Biochemist: The target is a DUF3109 family protein from Bacteroidota, with this sequence: MYLVGSVLVSDDVVEEQFACDLNACKGACCWEGDFGAPLEADELARLEEVYPEVAPLLSAAGRAAIAEQGLYTENETADGHDTPLIDNAACAYMTYDELGTAQCGIELAHRAGKIDWKKPISCHLYPIRVKANKQAGFEALNYDRWDICSAACTKGAKEKIRVFEFARPALIRKYGEAWYEELEAAVMEL

The starting design is an 89-residue minibinder: GSGNYPIPKNPEEAERLEKESLDEIERLAKEALELRRKGKRKEFLKVLREAAQEIHDLAMSFYYTGNLSEKQASIIRTVLRLYGEEFNN

In silico complex, binder last:
Amino acid sequence: MYLVGSVLVSDDVVEEQFACDLNACKGACCWEGDFGAPLEADELARLEEVYPEVAPLLSAAGRAAIAEQGLYTENETADGHDTPLIDNAACAYMTYDELGTAQCGIELAHRAGKIDWKKPISCHLYPIRVKANKQAGFEALNYDRWDICSAACTKGAKEKIRVFEFARPALIRKYGEAWYEELEAAVMEL
Amino acid sequence: GSGNYPIPKNPEEAERLEKESLDEIERLAKEALELRRKGKRKEFLKVLREAAQEIHDLAMSFYYTGNLSEKQASIIRTVLRLYGEEFNN
Repeated sequence: MYLVGSVLVSDDVVEEQFACDLNACKGACCWEGDFGAPLEADELARLEEVYPEVAPLLSAAGRAAIAEQGLYTENETADGHDTPLIDNAACAYMTYDELGTAQCGIELAHRAGKIDWKKPISCHLYPIRVKANKQAGFEALNYDRWDICSAACTKGAKEKIRVFEFARPALIRKYGEAWYEELEAAVMEL
Repeated sequence: GSGNYPIPKNPEEAERLEKESLDEIERLAKEALELRRKGKRKEFLKVLREAAQEIHDLAMSFYYTGNLSEKQASIIRTVLRLYGEEFNN
């Protein structure tokens, strides 16, 4: 386990191999699972701000789910918020490209230059999960194993890509480039 | 490890599992400080790693509420400070 600044990074994050294989899974993480994407507190206001630009890119079912449930919902522990689901399945912000691959409607609006927010940080970090504790002043990172991502584990092993290397853009977005370089340096010394 | 934390069957089990983990963190922290005071450096570093690992496992668990007493928060801060001093280059 590594401590970089105040962030505890599990060995799995730096040792396990993973690279997304959208050709195999077709973006299944957007419709598989029992809960929406976790949202950080500052992302709630961001989502409210950008929704007018995102809404036209969503499915009719996604917009209807949002109209019924709101832009975000309280999670089961009431300690945070998640994105809403369509019929307890797909994320309401999910859409499909012309190849049938699931993609985030927020990210579509971003790529179209309509907003300056790419997607929820939790979706960008996946398969890395983050838990923060303000009282003790730390965060914890771990690798989430999900059967729908088995092809990603195979691709990561074949290409020798570790989880933290795959997630480099997301880790830099969350913690900065200096933090990521410190993690890299610590991993290479072992 | 990732992904294999106990899933509590009910709120009472969740509360028990959280208490057991916090009690274990406190026990390991006290043991580490005693070993350091005695100059047992190898044993100190081993127990310190175990304490830091228990903190990470609790934080990632399904039974962790995030609500700490000030004593519990202080113990965790102490473990992580010591861990950083010994294992950061």

How does it sit on the target?

Structural biologist: Every structure and every shift in binding I describe is computed, not measured. The binder's second and third helices lie against the target's strands. Binder Ile55, Ala59, Ile76 and Leu80 gather around target Phe138, while His56 and Met60 cover target Ala140 and Asn142. The loop between these helices hydrogen-bonds to target Asn133 and Gln135, and both ends of the binder add polar contacts. I call the best design at any point the template, and each variant is made from it and compared with it.

Biochemist: What does changing binder Tyr83 to Trp do to binding strength?

Structural biologist: Predicted strength is about the same, so the template keeps Tyr83. From the third helix, the tyrosine rests against target Leu3 and hydrogen-bonds to the backbone of Met1. Tryptophan gives up that bond but lies against both residues, which suggests that another large aromatic ring can serve here.

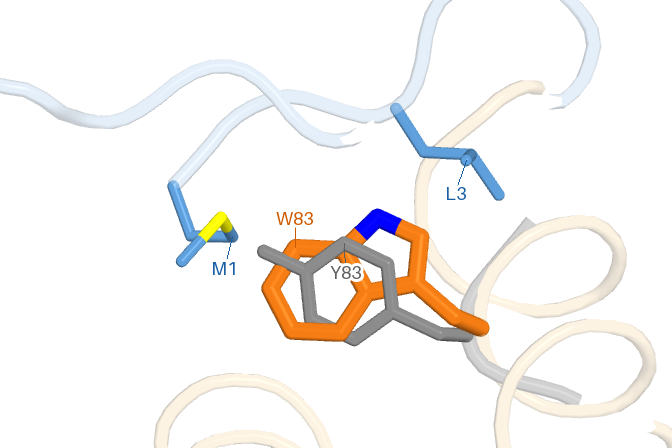
Binder Tyr83 to Trp beside target Met1 and Leu3, with the old side chain gray, the new one orange and target residues blue. Here and below, any dashes link polar atoms that lie close in one sampled model; the discussion ignores those that don't recur across predictions.

Biochemist: How does Tyr83 to Lys affect recognition of the target?

Structural biologist: Recognition is predicted to suffer badly. The variant cannot be placed reliably, so I cannot say what replaces the contacts with target Met1 and Leu3. A flexible, charged side chain is probably a poor substitute for a ring against those nonpolar residues.

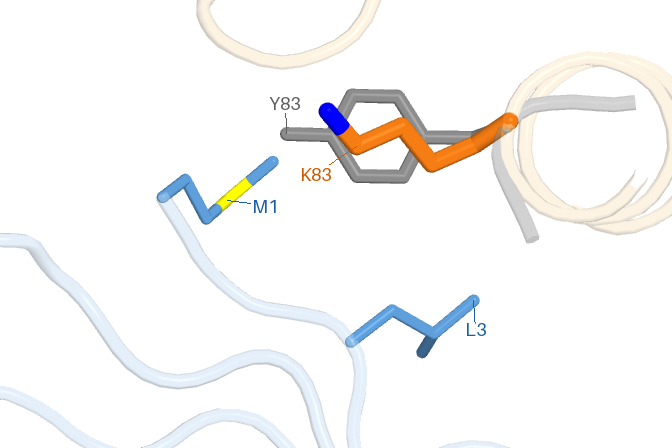
Binder Tyr83 to Lys, laid onto the earlier design's pose, with target Met1 and Leu3.

Biochemist: Before I put Leu80 to Tyr on the order sheet, does it hurt binding?

Structural biologist: Yes, modelled binding suffers greatly. Leu80, in the third helix, fits against target Leu8 and Phe138, and with tyrosine no dependable pose emerges. My inference is that this hydrophobic spot cannot accommodate a longer, rigid side chain with a polar tip.

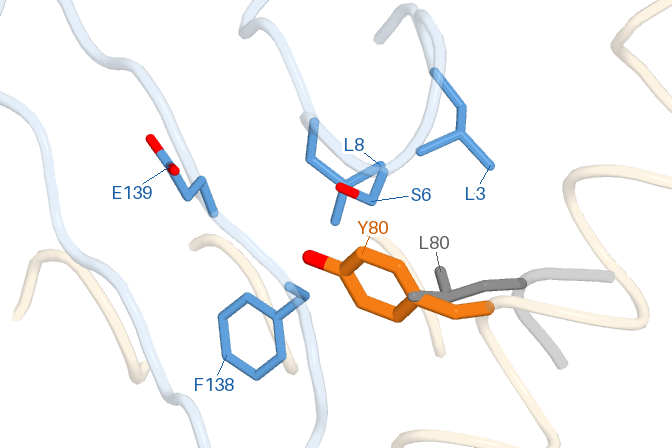
Binder Leu80 to Tyr among target Leu3, Ser6, Leu8, Phe138 and Glu139.

Biochemist: Does Gly1 to Glu improve or worsen binding?

Structural biologist: Neither; it looks neutral in the prediction, and glycine stays. At the tip of the binder's N-terminal loop, Gly1 only grazes target Asp12 and Asn142, and glutamate merely brushes target Arg145. Opposite charges can attract, but so marginal a contact seems to add little.

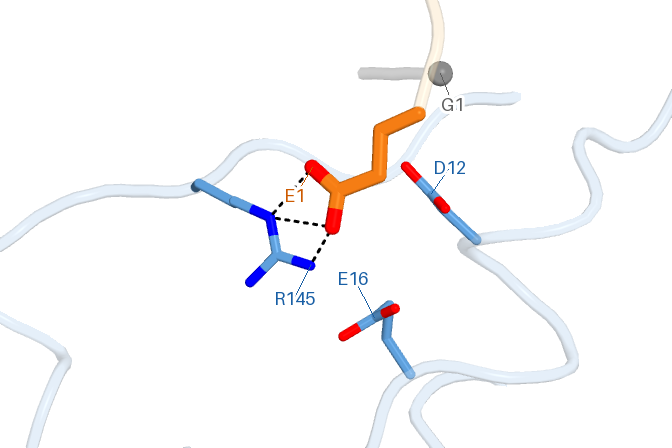
Binder Gly1 to Glu with target Asp12, Glu16 and Arg145.

Biochemist: What is the impact of Ala73 to Gly on binding strength?

Structural biologist: Computed strength decreases. The alanine methyl, in the third helix, touches target Gln135, whereas glycine holds no lasting contact. The hydrogen bonds from binder Tyr5 to target Asn142 and from binder Gly66 to target Asn133 also go. Besides removing a contact, glycine may loosen the helix and the loop before it.

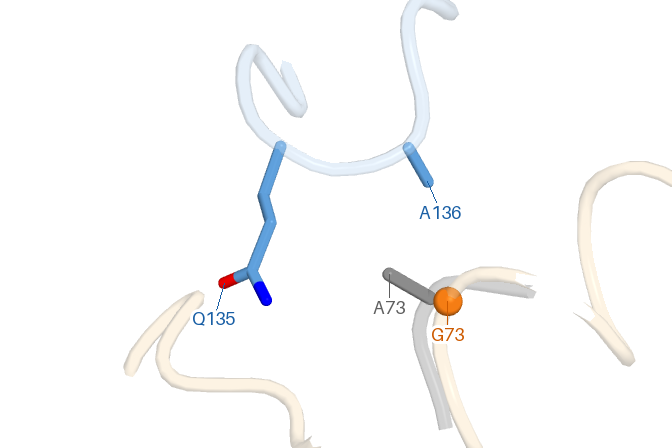
Binder Ala73 to Gly beside target Gln135 and Ala136.

Biochemist: Help me understand what Tyr83 to Asp does to recognition.

Structural biologist: Predicted recognition falls sharply. Aspartate still reaches target Leu3 but loses the bond to the Met1 backbone. Elsewhere, binder Tyr5 lets go of target Asn142, and binder Met60 leaves target Arg129. With both charges faring badly and tryptophan tolerated, this position appears to want a large, uncharged ring.

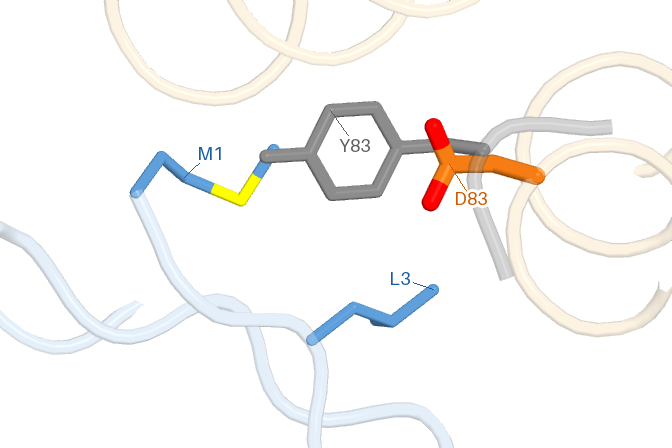
Binder Tyr83 to Asp beside target Met1 and Leu3.

Biochemist: Would Arg77 to Val hurt binding?

Structural biologist: No, it is predicted to be essentially neutral, and the template keeps arginine. Arg77, in the third helix, hydrogen-bonds to the backbone of target Gln135 and leans on Ala136; valine retains only the Ala136 contact. The binder shifts, taking its Ala73 off target Gln135 and bringing its Ile7 onto target Phe35, so gains and losses may cancel.

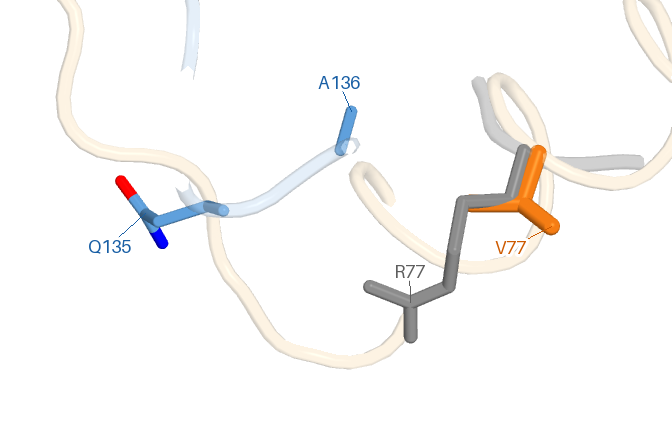
Binder Arg77 to Val near target Gln135 and Ala136.

Biochemist: Does binding improve or worsen with Ala59 to Tyr?

Structural biologist: It is far worse, by the prediction. Ala59 sits in the second helix with its methyl against target Phe138, and the tyrosine variant has no trustworthy placement. The helix probably comes too close to the target here to leave room for a ring.

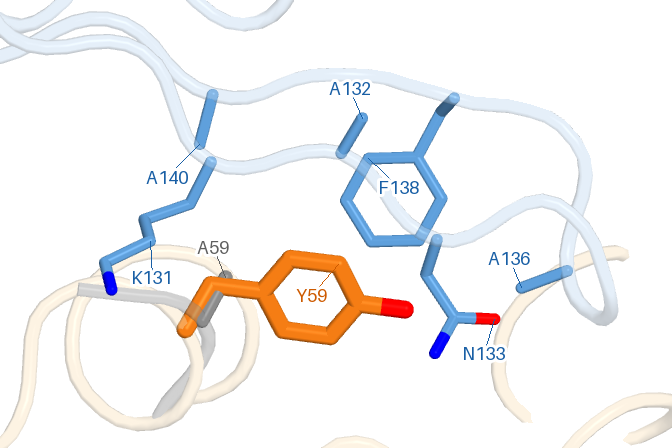
Binder Ala59 to Tyr with target Lys131, Ala132, Asn133, Ala136, Phe138 and Ala140.

Biochemist: How does binding strength respond to Ile55 to Tyr?

Structural biologist: It is expected to decrease. Ile55, a helical turn before Ala59, contacts target Phe138, but tyrosine meets target Leu8 instead. The binder moves, and its Ala59 and Ile76 also come off Phe138. One bulky replacement seems to unsettle the cluster around that ring.

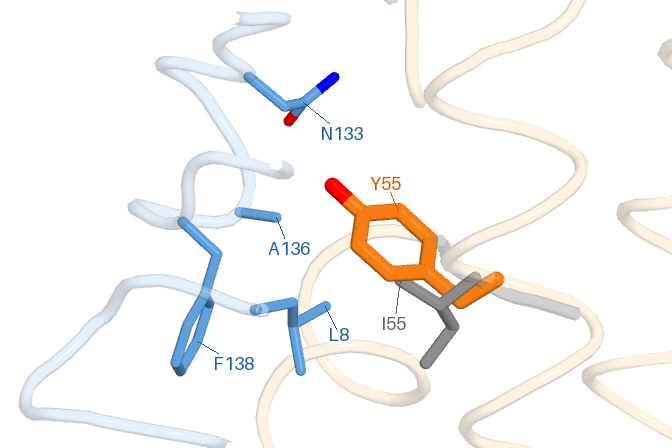
Binder Ile55 to Tyr with target Leu8, Asn133, Ala136 and Phe138.

Biochemist: How well does the binder recognise the target after His56 to Ile?

Structural biologist: Less well, as modelled. From the second helix, His56 nestles among target Met1, Leu8, Ala140 and Asn142 and hydrogen-bonds to the backbone of Leu141. The isoleucine side chain cannot make that bond and touches target Met1, Leu8 and Ser10. In the altered pose, binder Gly1 and Ser2 gain backbone bonds, but Tyr5 loses target Asn142 and Met60 loses target Arg129. The histidine may hold the helix in register with the target's strand.

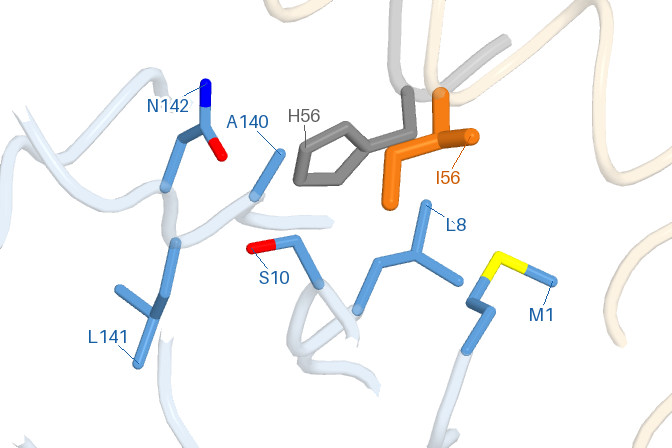
Binder His56 to Ile among target Met1, Leu8, Ser10, Ala140, Leu141 and Asn142.

Biochemist: If I order His56 to Arg, should I expect it to hurt binding?

Structural biologist: Yes, predicted binding suffers severely, and there is no reliable pose from which to read new contacts. Arginine can donate hydrogen bonds, but its length and charge probably do not suit the partly nonpolar niche where histidine reaches the backbone of target Leu141.

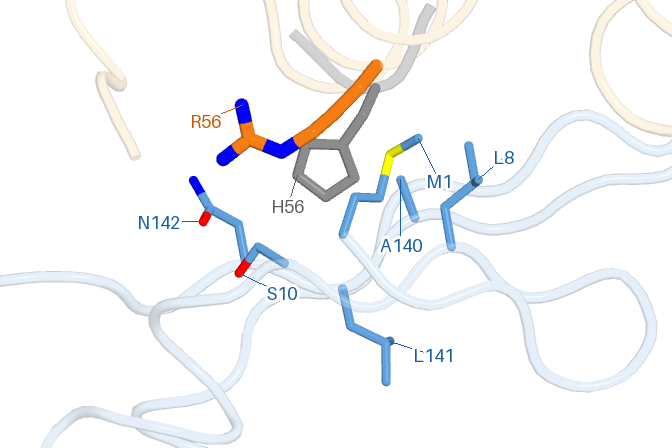
Binder His56 to Arg with target Met1, Leu8, Ser10, Ala140, Leu141 and Asn142.

Biochemist: Can you tell me whether Leu80 to Ile improves or worsens binding?

Structural biologist: It improves predicted binding, and this variant becomes the template. Isoleucine keeps the contact with target Phe138 and trades target Leu8 for Leu3, while binder Tyr5 loses its bond to target Asn142. The two side chains match in size, so branching nearer the backbone presumably gives a better fit without the bulk of tyrosine.

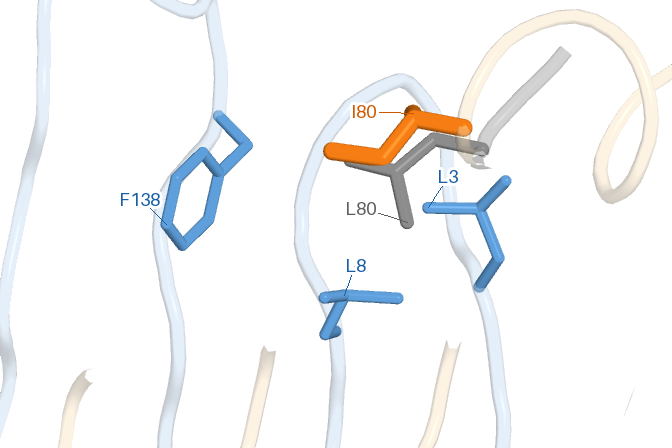
Binder Leu80 to Ile beside target Leu3, Leu8 and Phe138.

Biochemist: With Ile80 in place, what does Leu68 to Thr do to binding strength?

Structural biologist: Modelled strength drops. Leu68, in the loop between the two helices, bonds to target Gln135 through its backbone. Threonine keeps that bond and adds one from its side chain, but binder Gly66 loses its bond to target Asn133. The new interaction may come at the expense of the loop's shape.

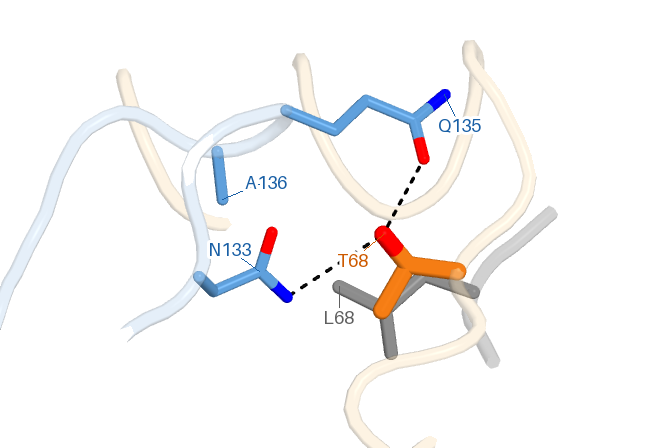
Binder Leu68 to Thr near target Asn133, Gln135 and Ala136.

Biochemist: What effect does Gly3 to Ser have on recognition?

Structural biologist: Recognition is predicted to improve, so Ser3 joins Ile80 in the template. Gly3, in the N-terminal loop, pairs backbone to backbone with target Asp34 and Phe35. Serine preserves this, and its hydroxyl reaches the backbone of target Gly36. Binder Gly1 gains bonds to target Ala37 and Thr83, and binder Ser2 to the backbone of target Trp31, although binder Asn88 parts from target Leu3. The hydroxyl plausibly helps settle the binder's N-terminus along the target's loop.

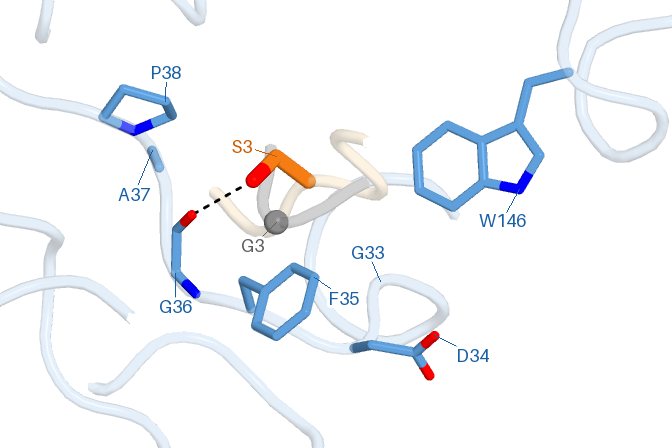
Binder Gly3 to Ser with target Gly33 through Pro38 and Trp146.

Biochemist: Before Asn4 to Gln goes on the order sheet, does it harm binding?

Structural biologist: Yes, computed binding suffers. In that same binder loop, Asn4 hydrogen-bonds to the backbone of target Asp34, rests on Trp146 and uses its own backbone to bond to Arg129. Glutamine only skims target Asn142. The pose changes, and binder Gly1 and Ser2 lose backbone bonds, though Asn88 regains its bond to target Leu3. One extra methylene seems enough to pull the N-terminus out of place.

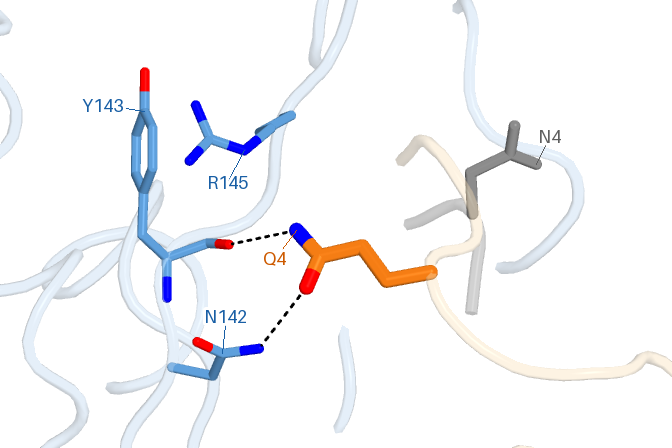
Binder Asn4 to Gln, with the old binder laid onto the new pose, near target Asn142, Tyr143 and Arg145.

Biochemist: Would Ala59 to Leu improve binding or worsen it?

Structural biologist: It greatly worsens predicted binding. Where alanine touches only target Phe138, leucine also reaches Lys131, Ala132, Glu139 and Ala140. However, binder Met60 slips from target Val130 and Leu141 onto Arg129, and binder Tyr5 loses its bond to target Glu76. Taken with the tyrosine variant, this suggests that the extra contacts reflect crowding.

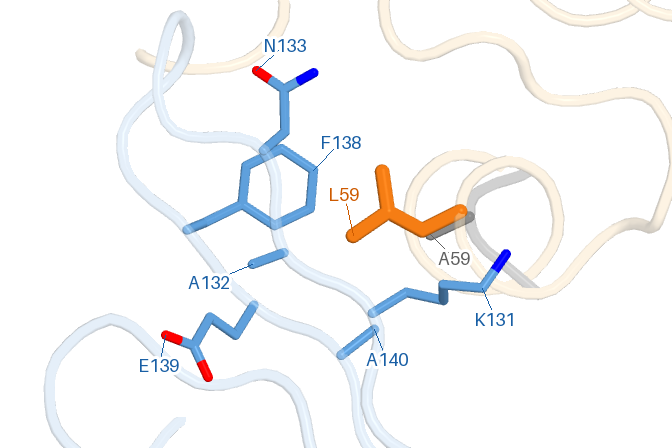
Binder Ala59 to Leu among target Lys131, Ala132, Asn133, Phe138, Glu139 and Ala140.

Biochemist: What happens to binding strength with His56 to Phe?

Structural biologist: It is predicted to decrease. Phenylalanine keeps most of histidine's neighbours, including target Met1, Ser10, Ala140 and Asn142, but leaves Leu8 and touches Leu141 without bonding to it. The binder repositions, and its Gly1 and Ser2 lose backbone bonds. Together with isoleucine and arginine, this points to a need for a compact ring that can also hydrogen-bond.

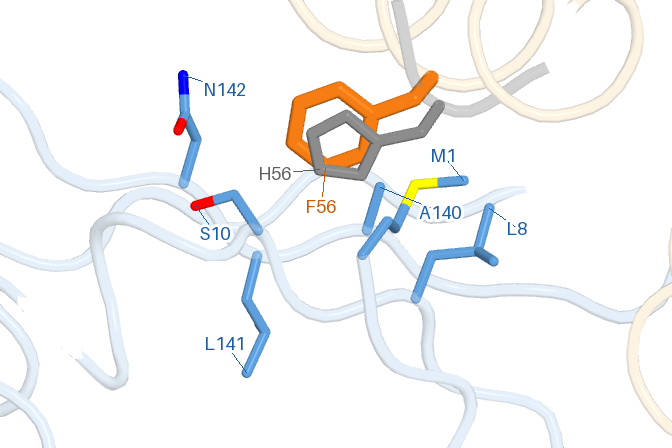
Binder His56 to Phe among target Met1, Leu8, Ser10, Ala140, Leu141 and Asn142.

Biochemist: How does recognition fare with Ile7 to Thr?

Structural biologist: Modelled recognition looks essentially the same, so isoleucine stays. Ile7, in the N-terminal loop, lies against target Phe35 and Glu76, and threonine keeps only Phe35. Binder Tyr5 loses its bond to target Glu76 and its packing against Asp82, and binder Met60 leaves target Val130. The contacts do not explain why these losses cost so little.

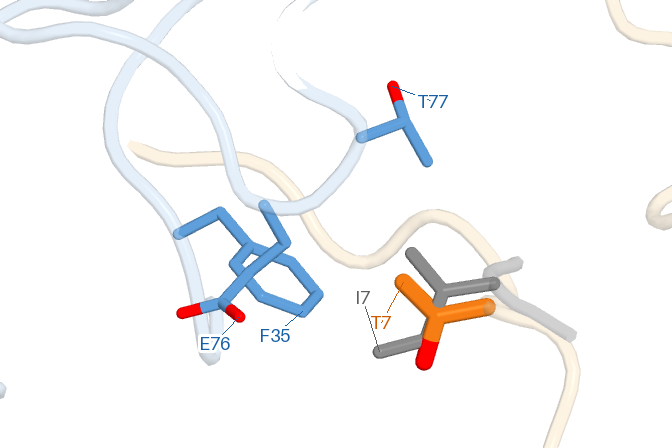
Binder Ile7 to Thr beside target Phe35, Glu76 and Thr77.

Biochemist: Which design comes out best overall?

Structural biologist: The one carrying Leu80 to Ile and Gly3 to Ser. It is predicted to bind far better than the starting design, and its interface is modelled with confidence. Its sequence is: GSSNYPIPKNPEEAERLEKESLDEIERLAKEALELRRKGKRKEFLKVLREAAQEIHDLAMSFYYTGNLSEKQASIIRTVIRLYGEEFNN

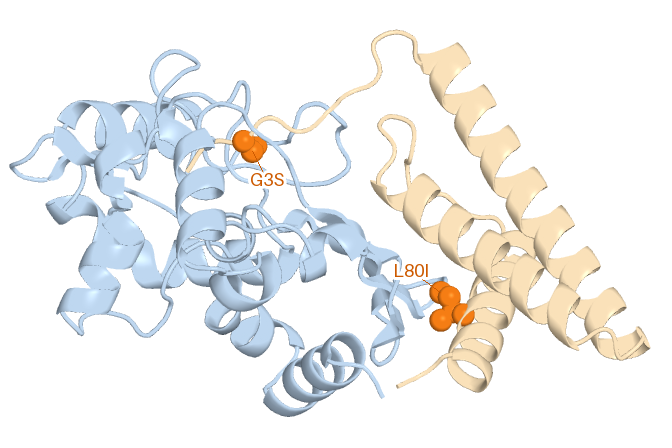
The whole final complex, with the target pale blue, the binder pale orange, and binder Ser3 and Ile80 side chains as orange spheres.

Biochemist: So what does this target want from a binder?

Structural biologist: The predictions favor a close hydrophobic fit around target Phe138, made by binder Ile55, Ile76 and Ile80 with a small alanine at 59. They favor histidine at binder position 56, bonded to the backbone of target Leu141, with Met60 covering the strands alongside. Binder position 73 does better with alanine than glycine, and 83 suits a large aromatic ring against target Met1 and Leu3. At the binder's N-terminus, short polar side chains, Ser3 and Asn4, bond to the backbone of the target loop around Asp34.

Binder positions 1, 7 and 77 each tolerate the one replacement examined. The predictions argue against charge at 83, tyrosine at 55 or 80, added bulk at 59, a longer side chain at 4, threonine at 68 and replacing His56. A new contact is worth judging by what it displaces, and the changes the predictions favor here are small adjustments of shape and hydrogen bonding.